The starting design was an 88-residue helical minibinder, modelled against a DUF1190 domain-containing protein from Caenispirillum salinarum. All structures and binding effects described here were computational estimates, and none was tested experimentally.

Target sequence: MPKQKRSQRLTLRRMAGSGTVLRAGLAGSVVVTLSACGDEPTAEVQAFRSVPQCVESGLFDEEACRTMLQEAMAEHEENAPRYEERALCEEEFGLNACEYQQQGGGYWMPFFTGWVVGSLAAEAIDEVGDRYRKKRGLRVGGGRYYTQPFYRTTADASPFRTLSGGTLMVDRDGTVRTQARALASTPKSAPKVLTRTTISRSGGFAGTSRFGGGGFRFGG

Starting binder sequence: EEDEEEVREFYEDFRESFLKEGSGYAHYFKFKELAFDFTEEEVFELLKDFFRNQYKGLGIKVSEETIERYAREFAELLKEMREKEVKQ

A model of the two together, with the target as the first chain:
């Protein structure tokens, strides 16, 4: 195991005090409210950028850490947002944050940054939304865990997002939380390659994009 | 046959961005992870694929010789970063 100075803690300065408790049995009645105000149940997660960092946490052995990385990378490759042009991708993820992939006729996508992992109660999420399906989760030791790739976006508020649309919220004590629904969700189908027209209509991955080749992006 | 100026400009910009930290956080963490989790042979092959893909996506003509040269140069850069981090 390589010697790192302390595990580099993912620093997320956006959210204070999102101590929402996941409540089994309430998901169906709260779905519309969750969309409207962001009060949906959250789960505590750990964020990792490498297997050594994951092992240093003391929460998982190396085999579990490698399995989680493999799952997160596979989901990233299948389901991360895809862009027709480098500039469109960079407006959302930042300069030099995107790479070209040749599969499927070619597209730009954000670099894999790392993953989050959290545990959820068996019945915690019944529905995950129209565009998503529920993940099976990974058995790790005696528990069941869900992983998500995450990315840093150019969004002014809560710049770190999971692949399935969760935001990473950091409490004052450094605890990281994300929406329980997003943690357990995966897109129903592979993403289409986003164009300038598509992004203008839909707002892109994080909903903050103002893409037009980058010129107006400077103002945010 | 090779767009020599554009090939060089892309590589130098990519390398400089990677070294600056801060502006290229996403790809910095990716390639740092690559240096720790893969063998030198795997890193070299992955870097060749990576650079080849980037030039294709940008419509820049590049020779395989240049791809191999840049992959070796960047692989050495990753080794140096790994060694520096271990000392700290």
């Amino acid at each position: 195991m390589p010697k790192q100075k302390r595990s580099q803690r993912l620093t997320l300065r956006r959210m204070a005090g999102s101590g929402t408790v996941l409540r089994a049995g309430l998901a169906g009645s709260v779905v519309v409210t969750l969309s409207a105000c962001g009060d949906e149940p959250t789960a505590e997660v750990q964020a990792f950028r490498s297997v050594p960092q994951c092992v240093e946490s003391g929460l998982f052995d190396e085999e579990a850490c490698r399995t989680m990385l493999q799952e997160a990378m596979a989901e990233h490759e299948e389901n991360a947002p895809r862009y027709e042009e480098r500039a469109l991708c960079e407006e959302e993820f930042g300069l030099n944050a995107c790479e070209y992939q040749q599969q499927g006729g070619g597209y730009w996508m954000p670099f894999f940054t790392g993953w989050v992992v959290g545990s959820l109660a068996a019945e915690a999420i019944d529905e995950v939304g129209d565009r998503y399906r529920k993940k099976r989760g990974l058995r790790v030791g005696g528990g069941r865990y869900y992983t998500q790739p995450f990315y840093r976006t150019t969004a002014d508020a809560s710049p770190f997002r999971t692949l399935s649309g969760g935001t990473l919220m950091v409490d004052r004590d450094g605890t990281v939380r994300t929406q329980a629904r997003a943690l357990a969700s995966t897109p129903k189908s592979a993403p289409k390659v986003l164009t300038r027209t598509t992004i203008s209509r839909s707002g892109g991955f994080a909903g903050t994009s103002r893409f037009g080749g980058g010129g107006f992006r400077f103002g945010g | 046959e090779e767009d020599e100026e554009e090939v060089r400009e892309f590589y130098e910009d990519f390398r400089e961005s990677f070294l600056k930290e801060g502006s290229g956080y996403a790809h910095y963490f990716k390639f740092k992870e690559l240096a720790f989790d893969f063998t030198e042979e795997e890193v070299f092959e992955l870097l060749k694929d990576f650079f080849r893909n980037q030039y294709k996506g940008l419509g820049i003509k590049v020779s395989e010789e240049t791809i191999e040269r840049y992959a070796r140069e960047f692989a050495e850069l990753l080794k140096e970063m790994r060694e520096k981090e271990v000392k700290q």

The binder's third helix lay against the target's strands, with Asn53, Gln54 and Lys56 along the stretch from target Glu99 to Gln102, and Leu58 on target Trp108. Binder Ala26, His27, Lys30 and Phe50 gathered around Phe111 in a target loop. From the first helix, Ser17 hydrogen-bonded to target Asn96, while the second helix reached target Arg49 and Ser50. Each variant was compared with the baseline, meaning the best design up to that point.

The first variant combined F50V and N53I in the third helix. Phe50 had packed against target Phe111, and Asn53 had hydrogen-bonded to target Gln102. The predicted result was a large loss of affinity. No reliable pose emerged, so new contacts could not be assigned. Valine has less reach than phenylalanine and isoleucine has no polar side-chain group, so either mutation could have been responsible.

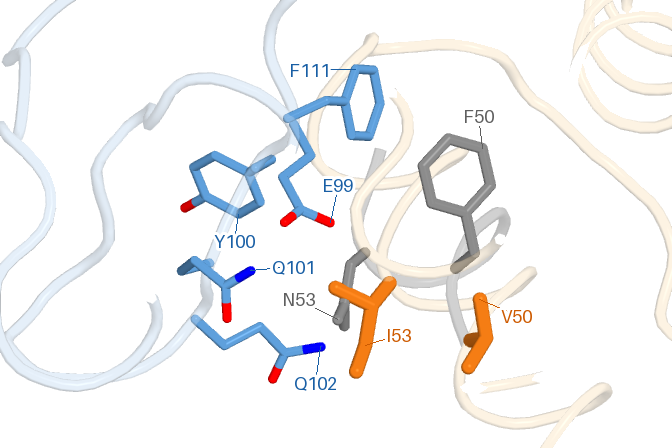
F50V and N53I near target Gln102 and Phe111, with old side chains in gray, new ones in orange and target residues in blue. Dashes in these pictures mark polar contacts in a single prediction; the text goes by what most predictions agree on, which may be fewer bonds.

F29H and V86E altered the second and fourth helices, where Phe29 had rested on target Arg49 and Val86 had grazed target Lys3. The modelling pointed to a probable loss in affinity. In a shifted pose, His29 hydrogen-bonded to the Arg49 backbone and packed on target Arg49, Ser50 and Phe112, binder Leu58 reached target Arg86, and Glu86 had no lasting contact. These contacts did not explain the decline.

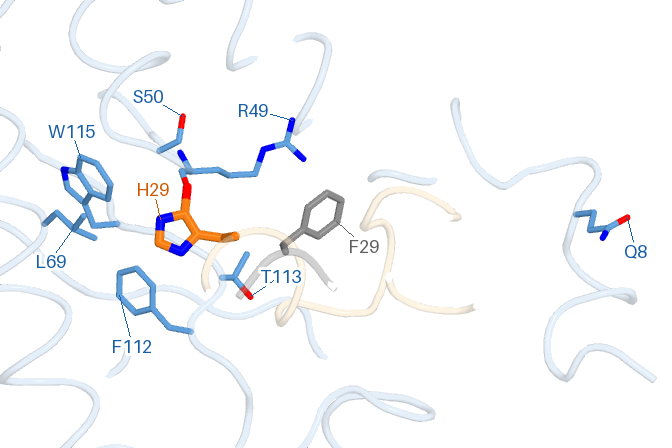
F29H with target Arg49, Ser50 and Phe112.

F10A and K56N shortened two side chains. Phe10, in the first helix, had only brushed target Arg86, whereas Lys56 had lain against target Tyr100 and Gln102. Binding was expected to be weaker than the baseline's. Ala10 lost touch with the target and Asn56 scarcely reached the lysine's partners, although Leu58 again met Arg86 as the pose moved. Reduced packing at either site may have contributed.

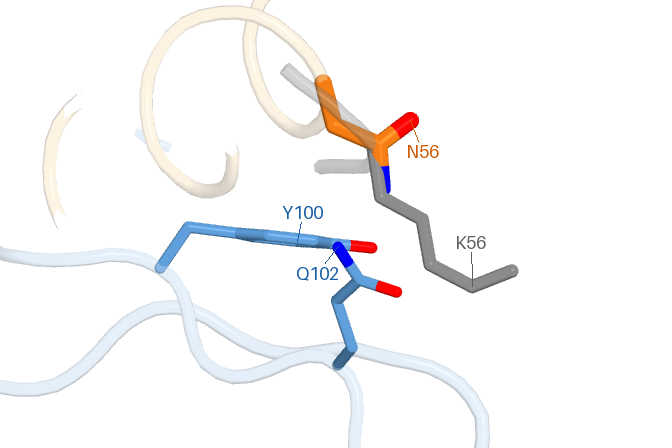
K56N beside target Tyr100 and Gln102.

F50N and N53Y replaced the ring on target Phe111 and the amide bonded to target Gln102. With these mutations, predicted affinity fell sharply, and the binder found no dependable placement. Asparagine is a poor substitute for a hydrophobic ring, and tyrosine might have crowded the target strand, but their effects could not be separated.

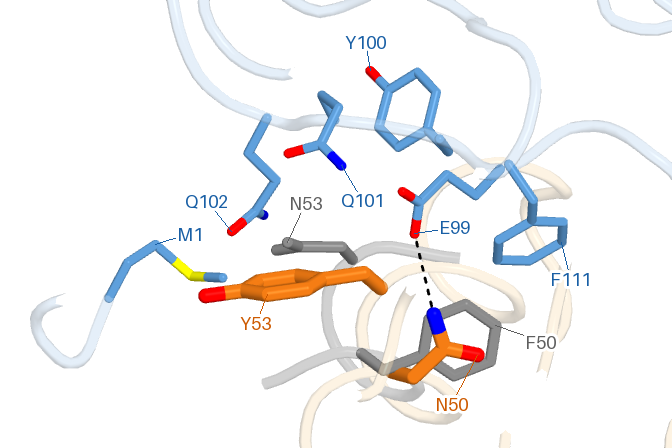
F50N and N53Y near target Tyr100, Gln102 and Phe111.

K56R and L58Y enlarged the third-helix residues that had packed on target Tyr100 and Gln102, and on Trp108, respectively. The change was computed to hurt binding severely. The complex could not be modelled with confidence. Since arginine preserves the positive charge, side-chain size or shape seemed the likelier problem.

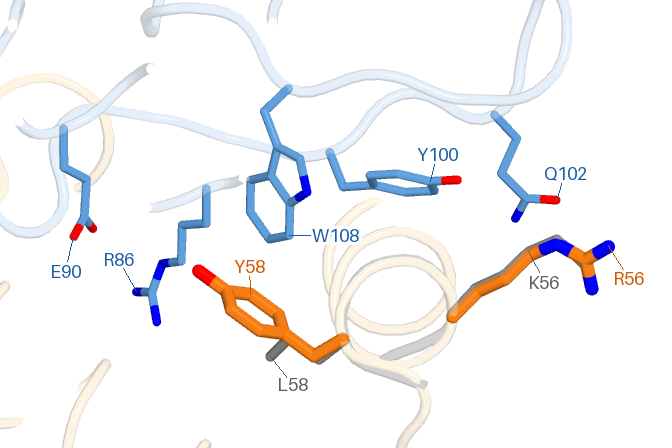
K56R and L58Y laid onto the earlier pose, with target Arg86, Tyr100, Gln102 and Trp108.

S17T added a methyl group to the hydrogen-bond partner of target Asn96, and E33K reversed the charge of a second-helix residue that had touched target Ser50. The variant gave a predicted loss of affinity. Thr17 retained the serine's interactions, while Lys33 made no stable contact, and the pose shifted to put Leu58 on target Arg86. The lost Ser50 contact was a possible cause, though it was not isolated.

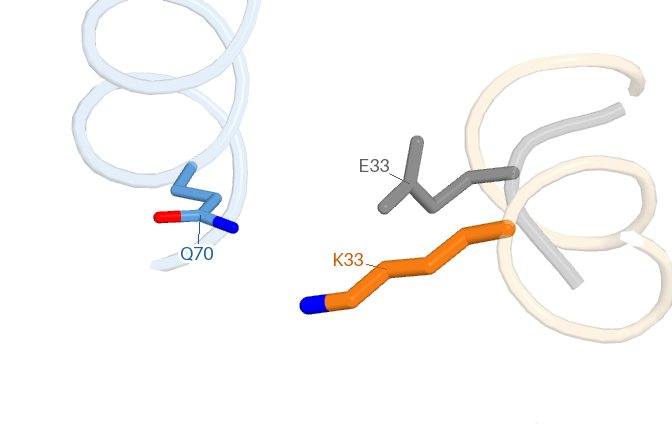
E33K near target Gln70, with the old binder laid onto the new pose.

S23F and G57M added bulk at the margins of the interface. Ser23, in a loop, had skimmed target Leu95, and Gly57, in the third helix, had lain just within reach of target Tyr100 and Trp108. The likely outcome, by calculation, was a large drop in affinity. No credible pose was obtained. A glycine so near aromatic rings may mark a spot with little room, although Phe23 could also have interfered.

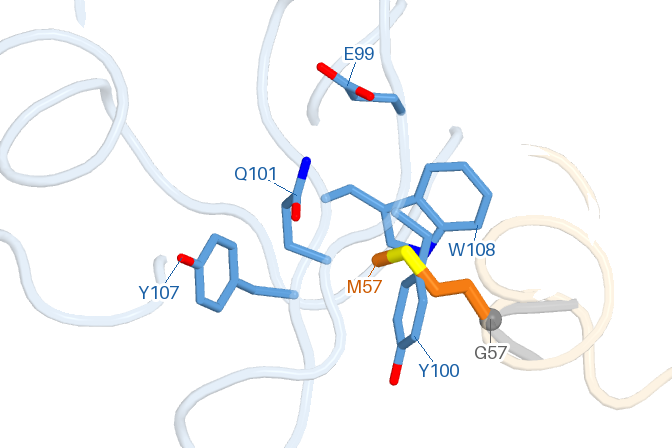
G57M laid onto the earlier pose, beside target Tyr100 and Trp108.

F10Y and L58M were conservative mutations at the ring that had brushed target Arg86 and the leucine on target Trp108. For this variant, binding was expected to be much stronger than the baseline's. In an adjusted pose, Tyr10 packed on Arg86, Met58 spanned Arg86 and Trp108, and binder Gln54 gained a hydrogen bond to the backbone of target Cys98. Tyrosine offers arginine an electron-rich ring, and flexible methionine may have fitted well between the two target residues. Contact between position 58 and Arg86 was evidently insufficient alone, since Leu58 had made it in less favorable variants. Both mutations entered the baseline.

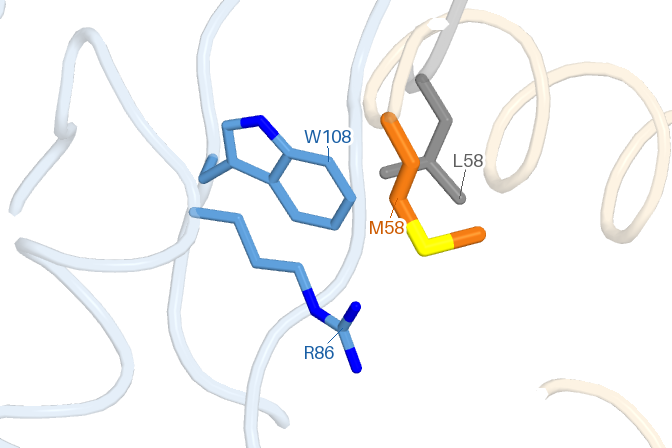
L58M with target Arg86 and Trp108.

Y10A removed the ring now packed on target Arg86, and N53W put an indole in place of the amide bonded to target Gln102. Modelled affinity dropped steeply, and no well-defined complex formed. Every replacement of Asn53 so far had accompanied such a result, suggesting a preference for a small polar residue, but each had also come with the removal of an aromatic contact.

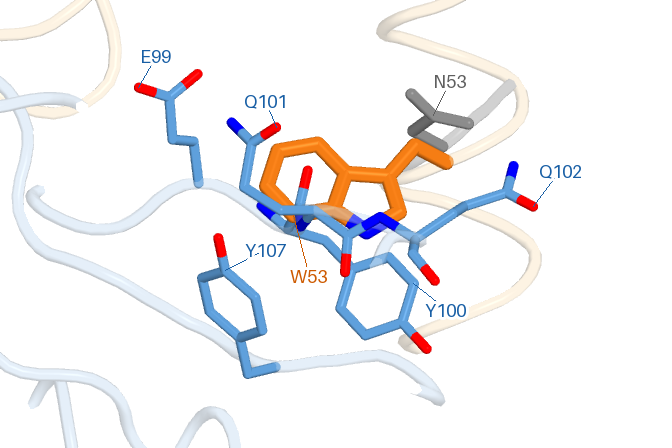
N53W laid onto the earlier pose, with target Tyr100, Gln101 and Gln102.

H27I and Y28P changed the loop leading into the second helix. His27 had packed on target Phe111, while Tyr28 had no persistent partner. The change was predicted to help binding. Ile27 made no lasting contact, and Pro28 took over on Phe111. As the pose shifted, binder Phe31 also met Phe111, Phe29 formed a backbone-to-backbone hydrogen bond with target Phe112, and Lys32 bonded to the backbone of target Arg49. Binder Tyr25 left Arg49, and Ala26 left Phe111. Proline may have stiffened the loop in a suitable shape, though its effect was not isolated. Both mutations were carried forward.

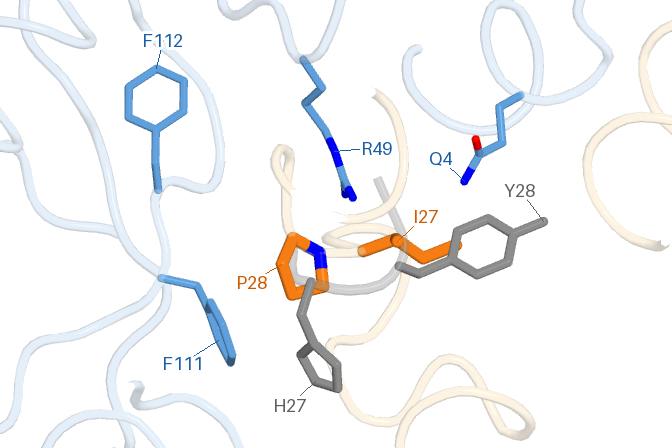
H27I and Y28P near target Arg49, Phe111 and Phe112, with the old binder laid onto the new pose.

F14R and Y25Q exchanged aromatic residues for polar ones. Phe14, in the first helix, had packed on target Asn96 and Phe111, and loop residue Tyr25 on target Ser7. This variant produced a computed loss of affinity. Arg14 hydrogen-bonded to the Asn96 backbone and Gln25 rested on target Ala97, but binder Asp13 and Ser17 lost their bonds to Asn96 as the pose moved. New contacts, including a salt bridge from Lys30 to target Glu77, apparently did not compensate for the disturbance around Asn96 and Phe111.

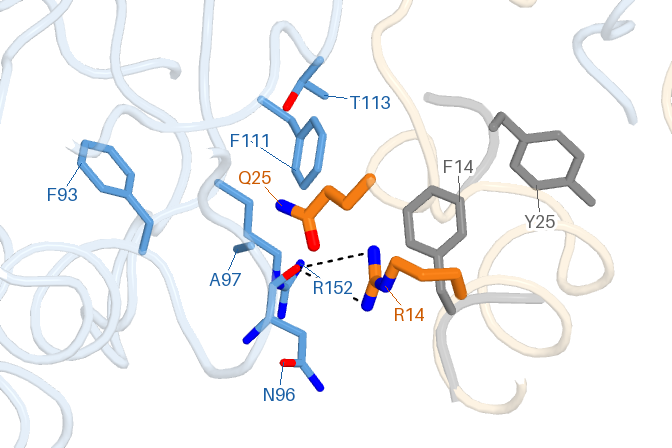
F14R and Y25Q near target Asn96, Ala97 and Phe111, with the old binder laid onto the new pose.

K32D and M58Y came next. Lys32 had bonded to the backbone of target Arg49, close to that residue's like charge, and Met58 had spanned target Arg86 and Trp108. The estimate was a probable large loss in affinity, with no trustworthy pose. Aspartate might have relieved the repulsion, but it is much shorter than lysine, and a rigid ring at position 58 may have fitted poorly.

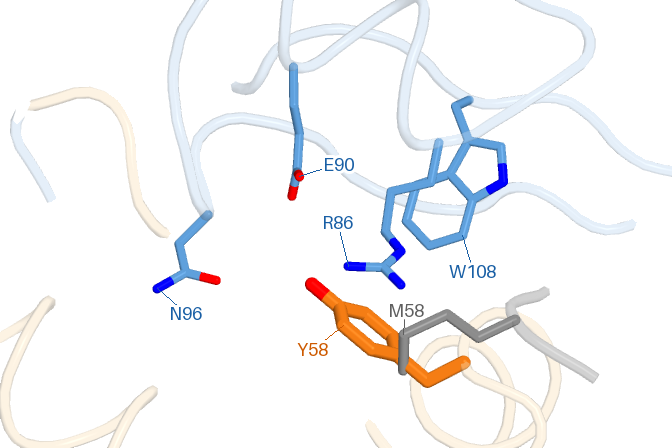
M58Y with target Arg86, Glu90, Asn96 and Trp108.

Y25E and F29L replaced the ring on target Ser7 and the one nestled among target Arg49, Leu69, Met73 and Phe112. Binding was expected to be on par with the baseline's. Leu29 packed on target Leu69, Phe112 and Trp115 and kept the backbone bond to Phe112, while Glu25 lay against target Arg49 and Phe160. Binder Asn53 lost hold of target Tyr100 in the shifted pose. Leucine appeared adequate for this largely hydrophobic patch, but the baseline was retained.

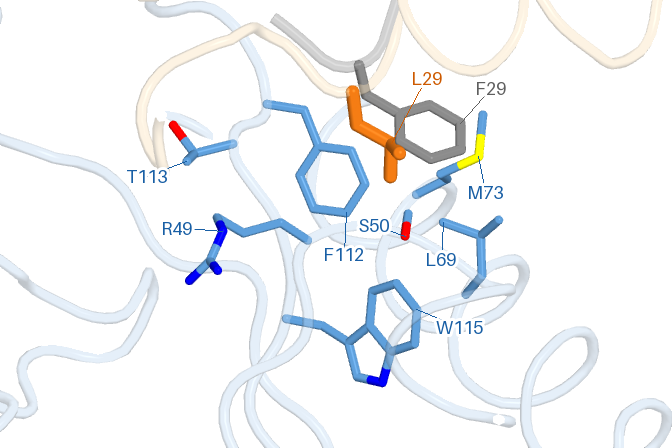
F29L among target Leu69, Met73, Phe112 and Trp115.

A26P altered a loop residue that had lightly touched target Arg49 and Thr113, and K30E reversed the charge of the salt-bridge partner of target Glu99. With these in place, predicted affinity slipped. Pro26 had no consistent contact, Glu30 sat close to Glu99, and the pose moved, costing Lys32 its bond to the Arg49 backbone. Turning attraction into repulsion was the most plausible cause.

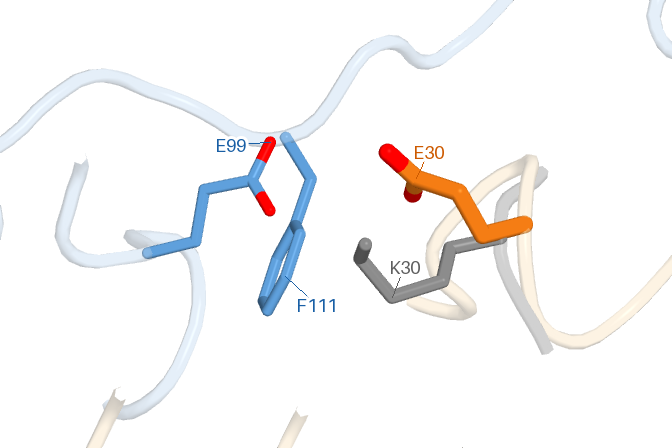
K30E with target Glu99 and Phe111.

Y25S and M58Y changed the residues packed on target Ser7 and on target Arg86 and Trp108, respectively. The pair was modelled as hurting binding greatly. The binder adopted a different pose, in which Ser25 grazed target Asn96 and Phe111, and Tyr58 kept the methionine's partners and hydrogen-bonded to Asn96. Tyr58 had now accompanied large predicted losses with several different partner mutations, suggesting that the ring was incompatible with the baseline's orientation.

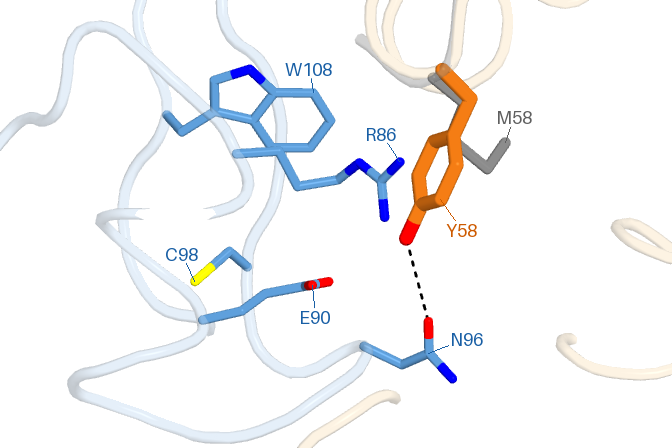
M58Y near target Arg86, Asn96 and Trp108, with the old binder laid onto the new pose.

D13K reversed the charge of a first-helix residue whose backbone had bonded to target Asn96, and G57A added a methyl group just within reach of target Tyr100 and Trp108. The variant showed a large predicted loss of affinity. Ala57 packed on both rings, but Lys13 hardly reached Asn96. In the shifted pose, binder Phe14 left Asn96, Phe31 left target Phe111, and Phe29 lost its bond to target Phe112. Either mutation could have nudged the binder away from these loops.

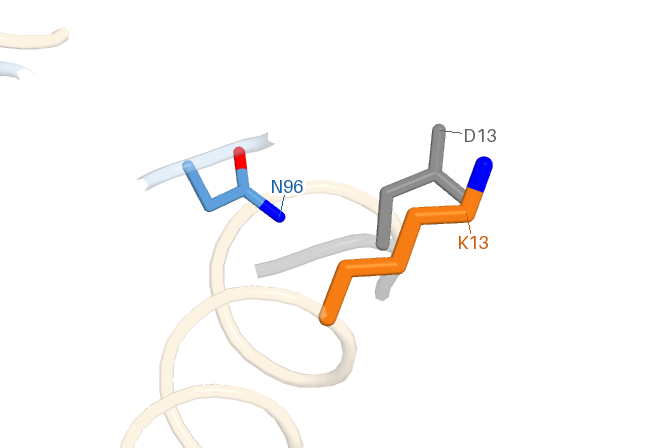
D13K beside target Asn96.

D13K was then paired with E21H, so the partner of target Asn96 changed alongside a loop residue with no regular target contact. The calculations again indicated a probable large loss in affinity. His21 remained unengaged and Lys13 only brushed Asn96. The pose moved, removing Phe14's packing and Ser17's bond at Asn96 and Lys32's bond to target Arg49, while binder Glu33 met target Leu69 and Asp37 formed a salt bridge with target Arg66. The repeated loosening at Asn96 implicated D13K, perhaps through an indirect effect on helix placement, since the original bond involved the backbone.

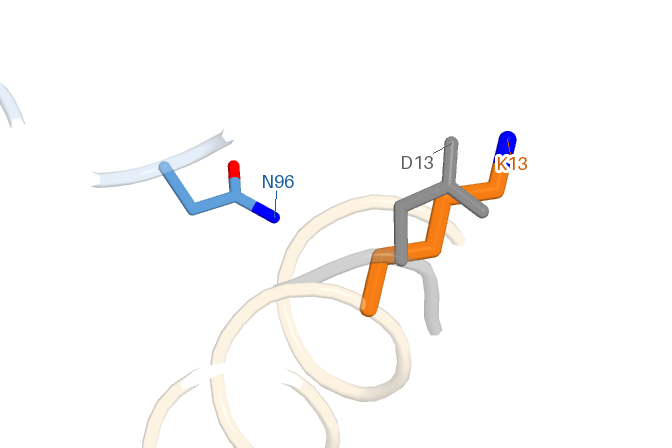
The Lys13 introduced by D13K, with target Asn96.

K56S shortened a residue that had packed on and hydrogen-bonded to target Gln102, and E85S changed a fourth-helix position away from the interface. Binding was expected to match the baseline's. Ser56 preserved the hydrogen bond, Ser85 stayed clear of the target, and Asn53 lost its contacts with target Tyr100 as the pose shifted. A short side chain therefore seemed sufficient here if it still bonded to Gln102. The baseline was unchanged.

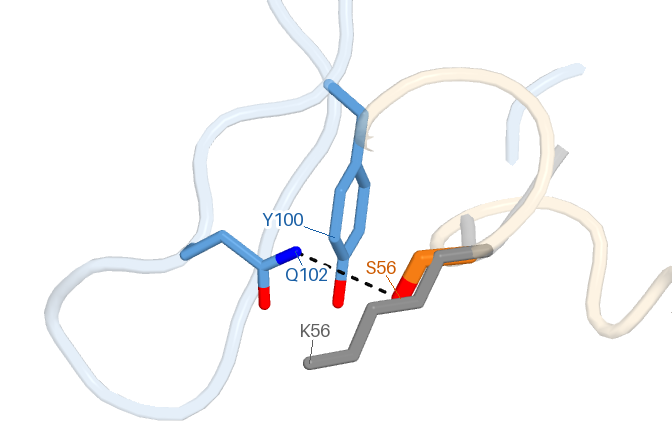
K56S with target Tyr100 and Gln102.

The best design overall carried F10Y, H27I, Y28P and L58M. Its interface was modelled with confidence, and its predicted binding was much stronger than that of the starting design.

Final binder sequence: EEDEEEVREYYEDFRESFLKEGSGYAIPFKFKELAFDFTEEEVFELLKDFFRNQYKGMGIKVSEETIERYAREFAELLKEMREKEVKQ

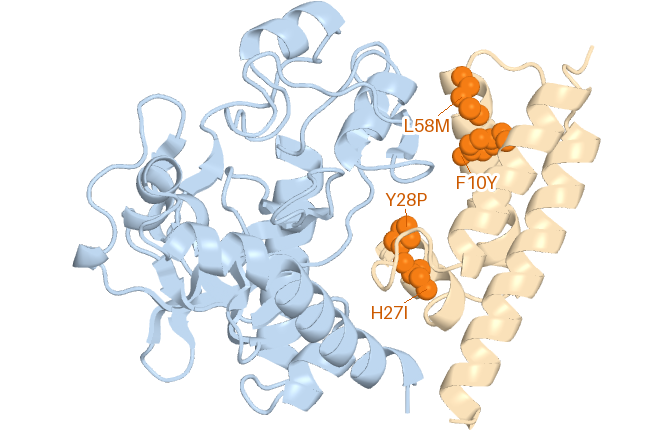
The final complex, with the target in pale blue, the binder in pale orange and side chains that differ from the start as orange spheres.

Although paired mutations left individual contributions uncertain, the predictions favored a binder that held both the target's strands and its neighboring loops. Target Arg86 and Trp108 were best served by tyrosine at binder position 10 and flexible methionine at 58. Target Phe111 favored a hydrophobic surround of Phe14, Pro28, Phe31 and Phe50, with phenylalanine or leucine at 29 against target Leu69 and Phe112. The strand from target Cys98 to Gln102 suited polar partners: Asn53, Gln54, lysine or serine at 56, and positively charged Lys30 opposite Glu99. Binder Asp13 and Ser17 held target Asn96.

The predictions argued against tyrosine at 58, lysine at 13, a negative charge at 30, hydrophobic or aromatic residues at 53, any residue tried in place of Gly57, and loss of the rings at 10, 14 or 50. New contacts were not favored when they came at the expense of the hold on target Asn96 and Phe111.